Mutating a minibinder against an efflux pump membrane fusion protein

The surface that the binder covered ran from a helix, across strands and loops rich in arginine, to hydrophobic patches built around prolines. It belonged to a barrel-sandwich domain-containing membrane fusion protein of an RND efflux pump from Gammaproteobacteria. All structures and binding outcomes described here came from computation, not experiment.

Target sequence: MTRLALVFSTLFLALAGCSDPTPSKTSEKAEPVAVTVAAITEWDYPSTRQLPGIVRPGKRAILSTRVAGTLISVTRTPGDEVATGELLATIDARNIKAAITAAREKIAAAEAAVAQARLDSDRLQRLYQEDLIARVRTERARVKLKELEAQLQAAQSELKAQRTNLSYTRLTSPFDGLVVETLVDSGSFVGPGQPLLVLEERQSMRIDVPVSGDQAASLVQGQTLSVIAGPEDDLYQAQLVSVIPALNDTGTGQRLRLAIDTETPNLSPGQVVSVVVPVAEAKVRNPGSVALPREALIRRGQLTGALVVREPDEASSGDSAVVTLRWIKTSATPASATDLIPVTQGLEVGDRVVLNPSPDLQDGQSVIVETTGADHGKG

Starting binder, 67 residues: SLQQEILDLEYQIHQVLDKDTMVNVTEDNDILISVDGKSTERHASNLEHVVEILKEYLEKVKEEARQ

Co-folded model of the target and the binder:
């Protein structure tokens, strides 16, 4: 027992005598880390604001007749899909078709009469120029030609009127849509302006946004705007279709109409949404703010910061630079500036910040800059 | 009425163009003008504005026909 304890103590002392060499792995082996940087620029992103918008259904039209007559057919029932220009209903056109035939026959007769009268007038004019007939003969022929030309014009006008009425006997769809309701049956007599069908545009939601004239002035038809909707702030894109003058009393203000082109799974008519609209002029909301690439942002708990590259001064040795962690203050990022963060304090234009810093990169560490001049601060 | 004025303007536009012309106004005051099966769309704030747009269109069509 006692000899075994002494041998163990001697072995323990020998192991303790073999002290762990503590490698000096810090300052002597500090190699510069390669980093990518971007230069900080002025915040030059257009200011935006969120405006309330109301989701509306697609186009809805009440189709009516232009002419009186008996409906021969109504080809559609509620629930049917229709395309633009598709025939929906036909009014009895037999009397109008008969009038067209009669008008064409009258035109043909009048054309023949004008042609003959023109030949006569031209012949008599030549004979008069040769002193072979009295002037009164040429004047009578010219008067007759003009009379017959007026009759031709009247016949042509009648044909035109009847062709217009014929086009009105065919009710066609003005857009791609769904038949919501049929208001009349085949065989019914209908009068001008009487409602026949109700159509609704299919799979098209619109967003109406009340705006002032100043807000509308910076917008261009076809421009894409961001729309935020629903309890989870779903993001949609919508195109500006039109700017509509105000509907109320004095006509002050305007309304934007936006179209959503995608299938719209989670929007309902009457739903209120937020529309991101640029302000008319780039107003400085944050004077002295700078643009920080999102990739350069560092978060530590409630603090935000960035690693700023400090150039070695003339007294520095080597080609490496040193990073400095700067704590910054940011402001709200507009939805239209998703890759940039406005910084109000802690950075200045011309500062160079590390992009995608390694979690290991620390304040005061030496770095080698691999890329310069990449301008992530401009949209 | 404004509806009758719209119908009268449609008829006049049809007469000037001498083509299949239809004017449909939606419940939201969209103006759908079809000429020989080709459709164009305009937007209005109310029926009075619809009438104004159609009057402007009629004058445009009349001027083009004189050329």
């Amino acid at each position: 027992m006692t000899r075994l304890a002494l041998v163990f103590s001697t072995l323990f002392l020998a192991l303790a005598g073999c002290s762990d060499p503590t490698p000096s792995k810090t300052s002597e082996k500090a190699e510069p880390v390669a980093v990518t940087v971007a230069a900080i620029t002025e915040w030059d992103y257009p200011s935006t604001r969120q405006l309330p918008g109301i989701v509306r259904p697609g186009k809805r039209a009440i189709l009516s007749t232009r002419v009186a007559g008996t409906l021969i057919s109504v080809t559609r029932t509620p629930g049917d899909e229709v395309a633009t220009g598709e025939l929906l209903a036909t009014i009895d056109a037999r009397n109008i078709k008969a009038a067209i035939t009669a008008a064409r026959e009258k035109i043909a007769a009048a054309e023949a009469a004008v042609a003959q009268a023109r030949l006569d007038s031209d012949r008599l004019q030549r004979l008069y120029q040769e002193d072979l007939i009295a002037r009164v003969r040429t004047e009578r022929a010219r008067v007759k030609l003009k009379e017959l030309e007026a009759q031709l014009q009247a016949a042509q006008s009648e044909l035109k009127a009847q062709r217009t009425n014929l086009s009105y006997t065919r009710l066609t769809s003005p857009f791609d849509g769904l038949v919501v309701e049929t208001l009349v049956d085949s065989g019914s007599f209908v009068g001008p302006g009487q409602p026949l069908l109700v159509l609704e545009e299919r799979q098209s939601m619109r967003i109406d946004v009340p705006v002032s004239g100043d807000q509308a002035a910076s917008l261009v038809q076809g421009q894409t705007l961001s729309v935020i909707a629903g309890p989870e702030d779903d993001l949609y894109q919508a195109q500006l279709v039109s700017v509509i003058p105000a509907l109320n009393d004095t006509g002050t203000g305007q309304r934007l109409r936006l179209a959503i082109d995608t299938e719209t799974p989670n929007l309902s008519p009457g739903q209120v949404v937020s529309v991101v609209v640029p302000v008319a002029e780039a107003k400085v909301r944050n004077p002295g703010s700078v643009a920080l690439p999102r990739e350069a942002l560092i978060r530590r708990g409630q603090l935000t910061g960035a690693l700023v590259v400090r150039e070695p001064d003339e007294a520095s040795s080597g080609d490496s630079a040193v990073v400095t962690l700067r704590w910054i203050k940011t402001s709200a990022t507009p939805a239209s500036a998703t890759d940039l963060i406005p910084v109000t304090q802690g950075l200045e234009v011309g500062d160079r910040v590390v992009l995608n810093p390694s979690p290991d990169l620390q304040d005061g560490q030496s770095v080698i800059v691999e890329t310069t001049g990449a301008d992530h601060g401009k949209g | 009425s404004l509806q009758q004025e719209i119908l009268d303007l449609e008829y006049q536009i049809h007469q000037v163009l001498d083509k299949d012309t239809m004017v449909n106004v939606t419940e939201d005051n969209d103006i759908l003008i079809s000429v020989d099966g080709k459709s164009t769309e305009r937007h209005a704030s109310n029926l009075e504005h619809v009438v104004e747009i159609l009057k402007e269109y009629l004058e445009k069509v009349k001027e083009e026909a004189r050329q």

The binder's first helix lay along the target's helix from K160 to Y168, while its three strands and adjoining loops reached across target K59, P174 and R206 toward P245. Each step mutated the working design, meaning the best design found up to that point.

Step 1, A44M, scored far below the starting design. Binder A44, in the third strand, had no steady contact with the target, and the methionine variant could not be placed with confidence. The longer side chain may have lacked room, but the contacts did not explain the loss. Alanine stayed.

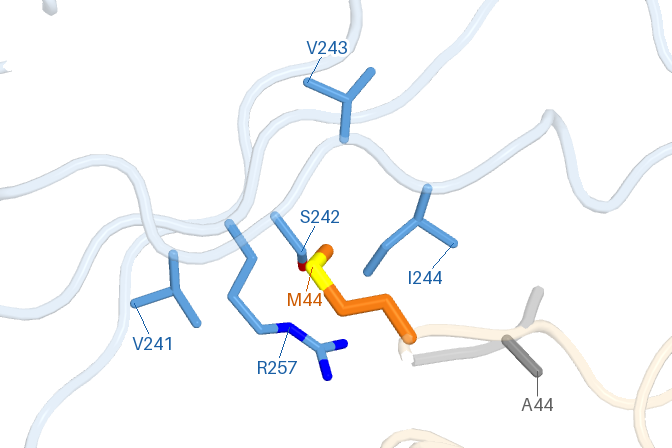
A44M laid onto the earlier design's pose, with the old side chain gray, the new one orange and target V241 to I244 and R257 blue. Dashes in these pictures mark polar contacts in a single prediction; the description keeps to bonds found in a majority of the models.

Step 2, H14N/D18N/D20N/M22A, was strongly disfavored by the calculation. Binder H14 had hydrogen-bonded to target T164 and S167, D18 had formed a salt bridge with R163, D20 had grazed S167, and M22 had rested against R66 and Y168. The variant had no reliable pose and was dropped. Losing charge or nonpolar bulk could have mattered, but no single mutation could be blamed.

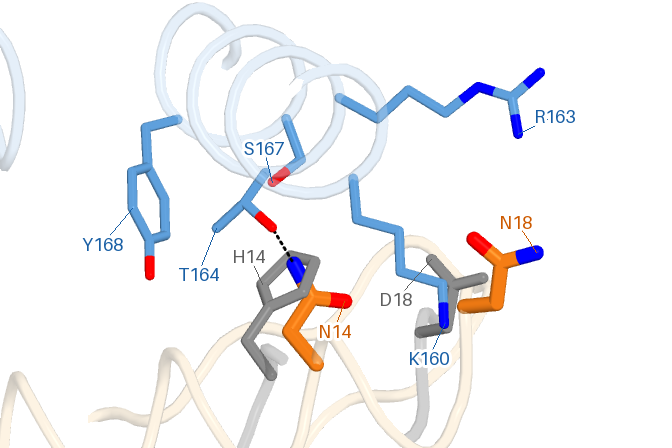
H14N and D18N beside target K160, R163, T164, S167 and Y168.

Step 3, L32G, brought a large predicted loss. From the binder's second strand, L32 had nestled against target K59, P174 and F175; with glycine, the binding mode became uncertain. Glycine has no side chain to cover those rings and also tends to loosen strands, so either effect may have contributed. Leucine was retained.

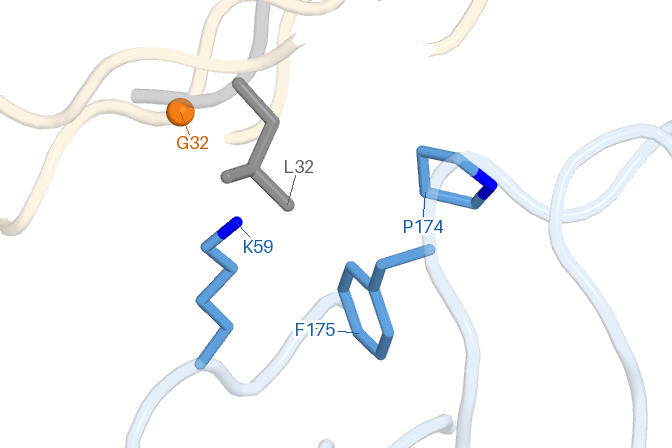
L32G with target K59, P174 and F175.

In step 4, E10L was predicted to bind far worse and was discarded. Binder E10, on the first helix, had formed a salt bridge with target R66 while lying against Y168. No convincing complex emerged with leucine, which can pack beside a ring but cannot pair with arginine, suggesting that the charge mattered.

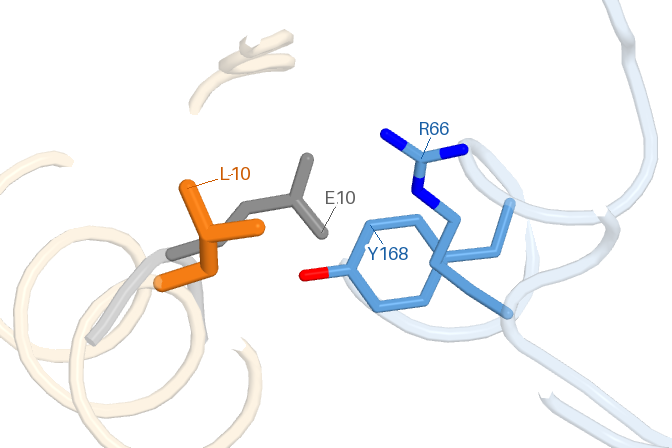
E10L overlaid on the earlier design's pose, near target R66 and Y168.

Step 5, Y11A, also scored far below the working design. The ring of binder Y11 had covered T164 and Y168 on the target's helix, and the alanine variant found no dependable placement. A methyl group was probably too small to fill the space between the helices, and tyrosine stayed.

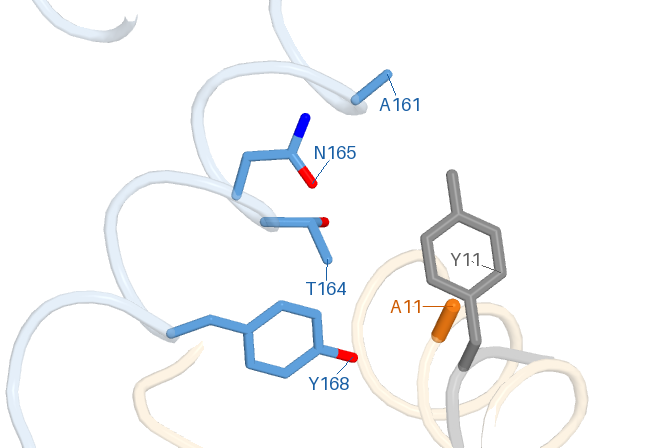
Y11A facing target A161, T164, N165 and Y168.

The calculation strongly disfavored step 6, Q15V. Binder Q15 had leaned on target K160, hydrogen-bonded to it through backbone, and also hydrogen-bonded to T164. Valine left the pose unresolved, perhaps because its short, beta-branched side chain has little reach and suits helices poorly. The starting sequence remained the working design.

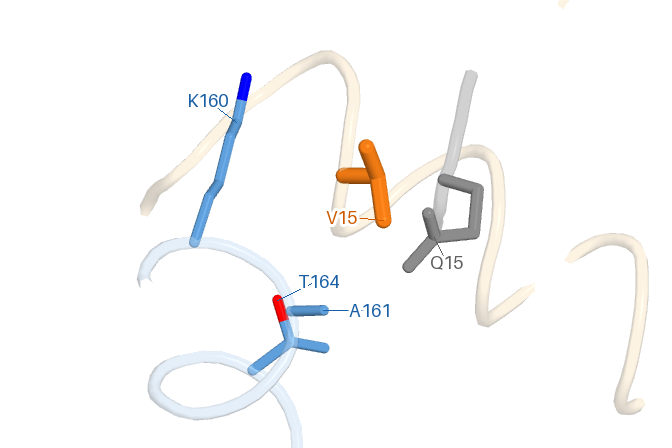
Q15V next to target K160, A161 and T164.

Step 7, H43S, scored above the working design. In the binder's third strand, histidine had rested on target V241, whereas serine hydrogen-bonded to S242 and touched I244. Binder D28 also gained a backbone hydrogen bond to target R257. The small hydroxyl side chain may have let the strands settle closer together. H43S was carried forward.

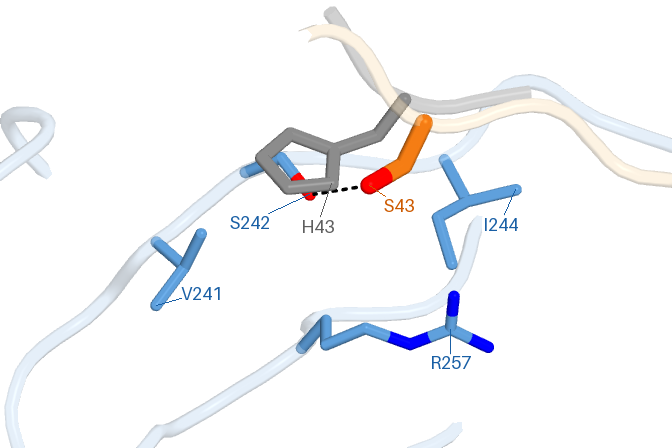
H43S among target V241, S242, I244 and R257.

Step 8, L32E, was a large predicted loss and was not kept. Leucine's contacts with target K59, P174 and F175 gave way to an uncertain pose. Although glutamate could in principle pair with the lysine, placing a charge against proline and phenylalanine probably cost more than it returned.

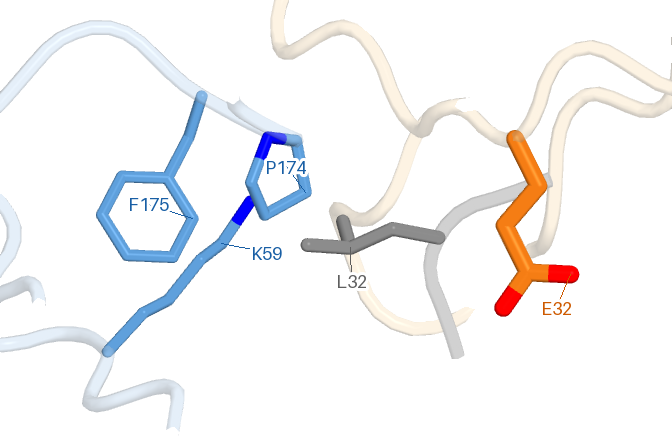
L32E beside target K59, P174 and F175.

Step 9, L32N, was likewise predicted to bind far worse, and leucine stayed. Asparagine is neutral and close to leucine in size, yet it too gave no trustworthy complex. Together with glycine and glutamate, it suggested that the target's P174 and F175 patch needed a hydrophobic partner.

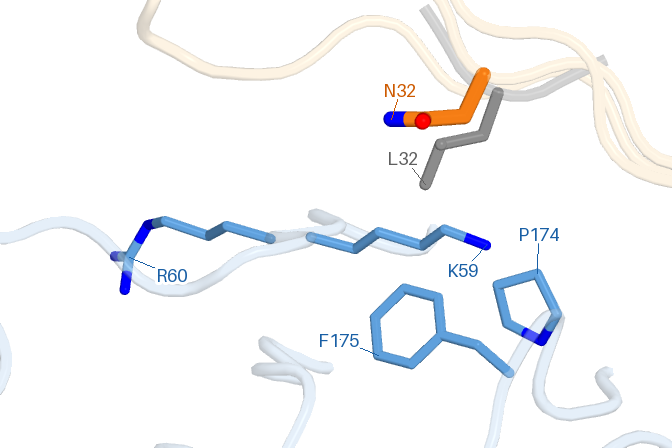
L32N with target K59, R60, P174 and F175.

Step 10, Y11I/M22L/L32F/S43E, scored far below the working design. Binder F32 kept leucine's partners, and I11 and L22 both met target Y168, but E43 lost serine's hold on S242 and I244. Binder Q15 also lost its packing against K160 and its hydrogen bond to T164, and N24 its bond to R66. New contacts from binder L7 to target R66 and from S39 to P174 did not compensate. S43E was a plausible contributor, though no mutation was isolated, and the set was dropped.

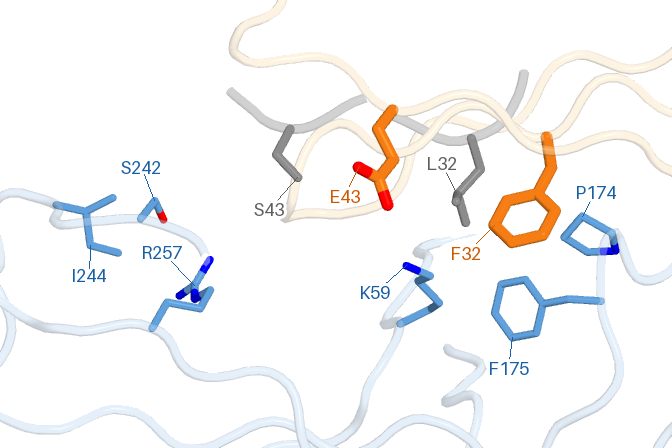
L32F and S43E with target K59, P174, F175, S242, I244 and R257.

Step 11, S39T, gave a predicted gain. Binder S39, in the third strand, had only brushed target T84; threonine sat against P174 and hydrogen-bonded to its backbone. Elsewhere, binder H14 and D20 gained contacts with target S167, while D18 stopped packing against K160. Threonine keeps the hydroxyl, adds a methyl and favors strands, which may explain the benefit. S39T joined H43S in the working design.

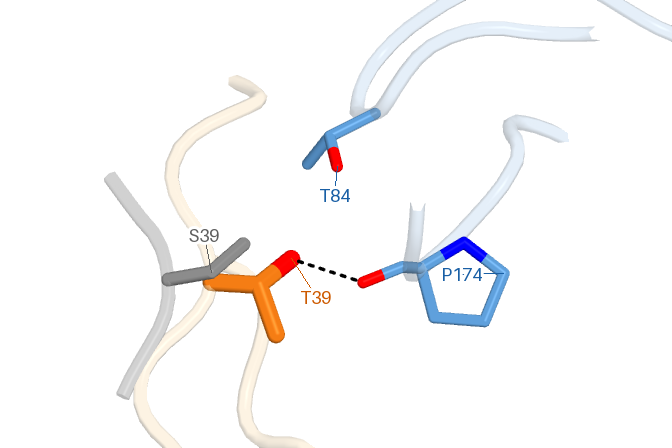
S39T near target T84 and P174.

Step 12, S45A, scored about level with the working design. This binder loop residue exchanged a hydrogen bond to the backbone of target P245 for nonpolar contact with L247. The trade appeared to be even, and serine was kept.

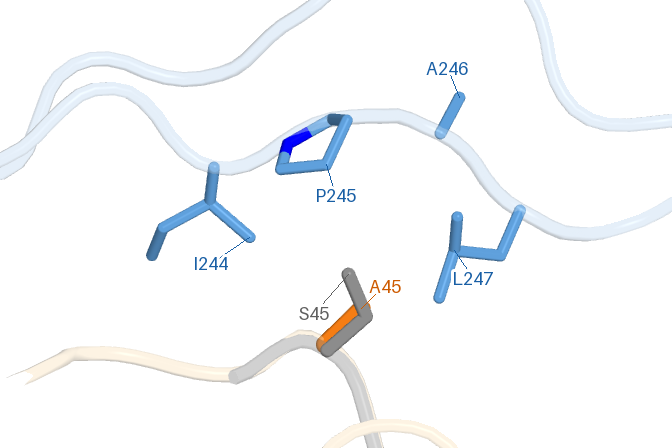
S45A alongside target I244, P245, A246 and L247.

Step 13, D30F, was heavily disfavored by the calculation. Binder D30, in the second strand, had formed salt bridges with target R206 and R257, whereas phenylalanine lay against K59 and R257. Binder D28 also lost its salt bridge with R56, and H14 and D20 lost contacts with target S167. Added packing by binder D18, D28 and L32 did not make up for this, probably because so basic a patch needed negative charge. Aspartate stayed.

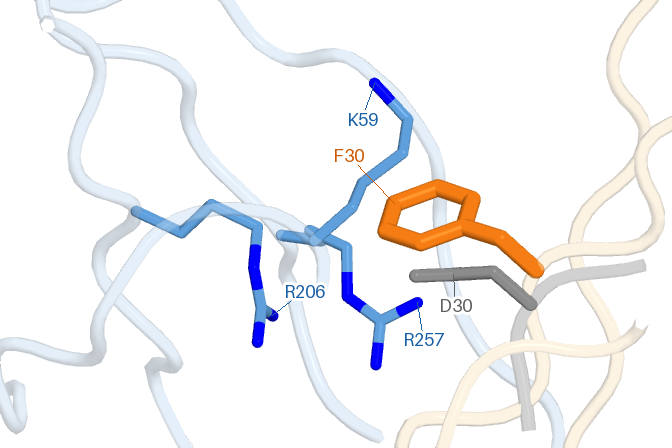
D30F among target K59, R206 and R257.

Step 14, Y11F/H14N/Q15M/S45A, was predicted to bind better and became the working design. Binder F11 kept tyrosine's contacts with target T164 and Y168 and added A161. M15 gave up glutamine's hydrogen bond to T164 but stretched along S157, K160 and A161. N14 stayed against T164, left S167 and hydrogen-bonded to Y168, while A45 again traded P245 for L247. Elsewhere, binder D18 lost its salt bridge with target R163, D20 went from hydrogen-bonding S167 to resting against it, and L32 picked up contact with K59.

Since S45A alone had been neutral, the gain probably arose in the helix, perhaps from broader nonpolar coverage, though its three mutations could not be separated. H14N had also appeared in step 2, a reminder that a losing combination does not condemn each member.

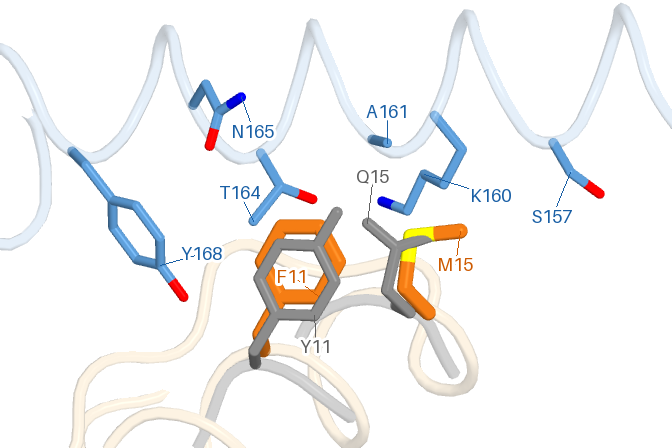
Q15M and Y11F facing target S157, K160, A161, T164, N165 and Y168.

The best design overall carried Y11F/H14N/Q15M/S39T/H43S/S45A. It scored far above the start, and its interface was predicted with confidence.

Final sequence: SLQQEILDLEFQINMVLDKDTMVNVTEDNDILISVDGKTTERSAANLEHVVEILKEYLEKVKEEARQ

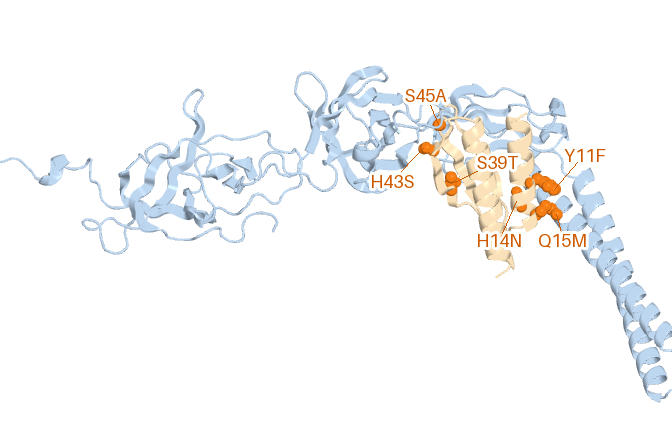
The whole final complex, with the target pale blue, the binder pale orange and side chains that differ from the start as orange spheres.

Against the target's helix, the predictions favored an aromatic ring at binder position 11 and a long side chain at 15, with phenylalanine and methionine accompanying a polar asparagine at 14 in the best combination. Alanine at 11 and valine at 15 were disfavored. Around target P174 and F175, they favored leucine at 32 over glycine or the polar residues tried, and threonine at 39 to reach the backbone. Serine suited position 43 beside target S242 and I244, while 45 accepted serine or alanine.

Facing the target's basic residues, the predictions favored keeping acids: binder E10 for R66, and D30 for R206 and R257. Binder E27, D28 and E41 also formed modelled salt bridges, though they were never varied. The exchange to avoid, by these calculations, was a paired acid for a hydrophobic side chain, even where it added packing.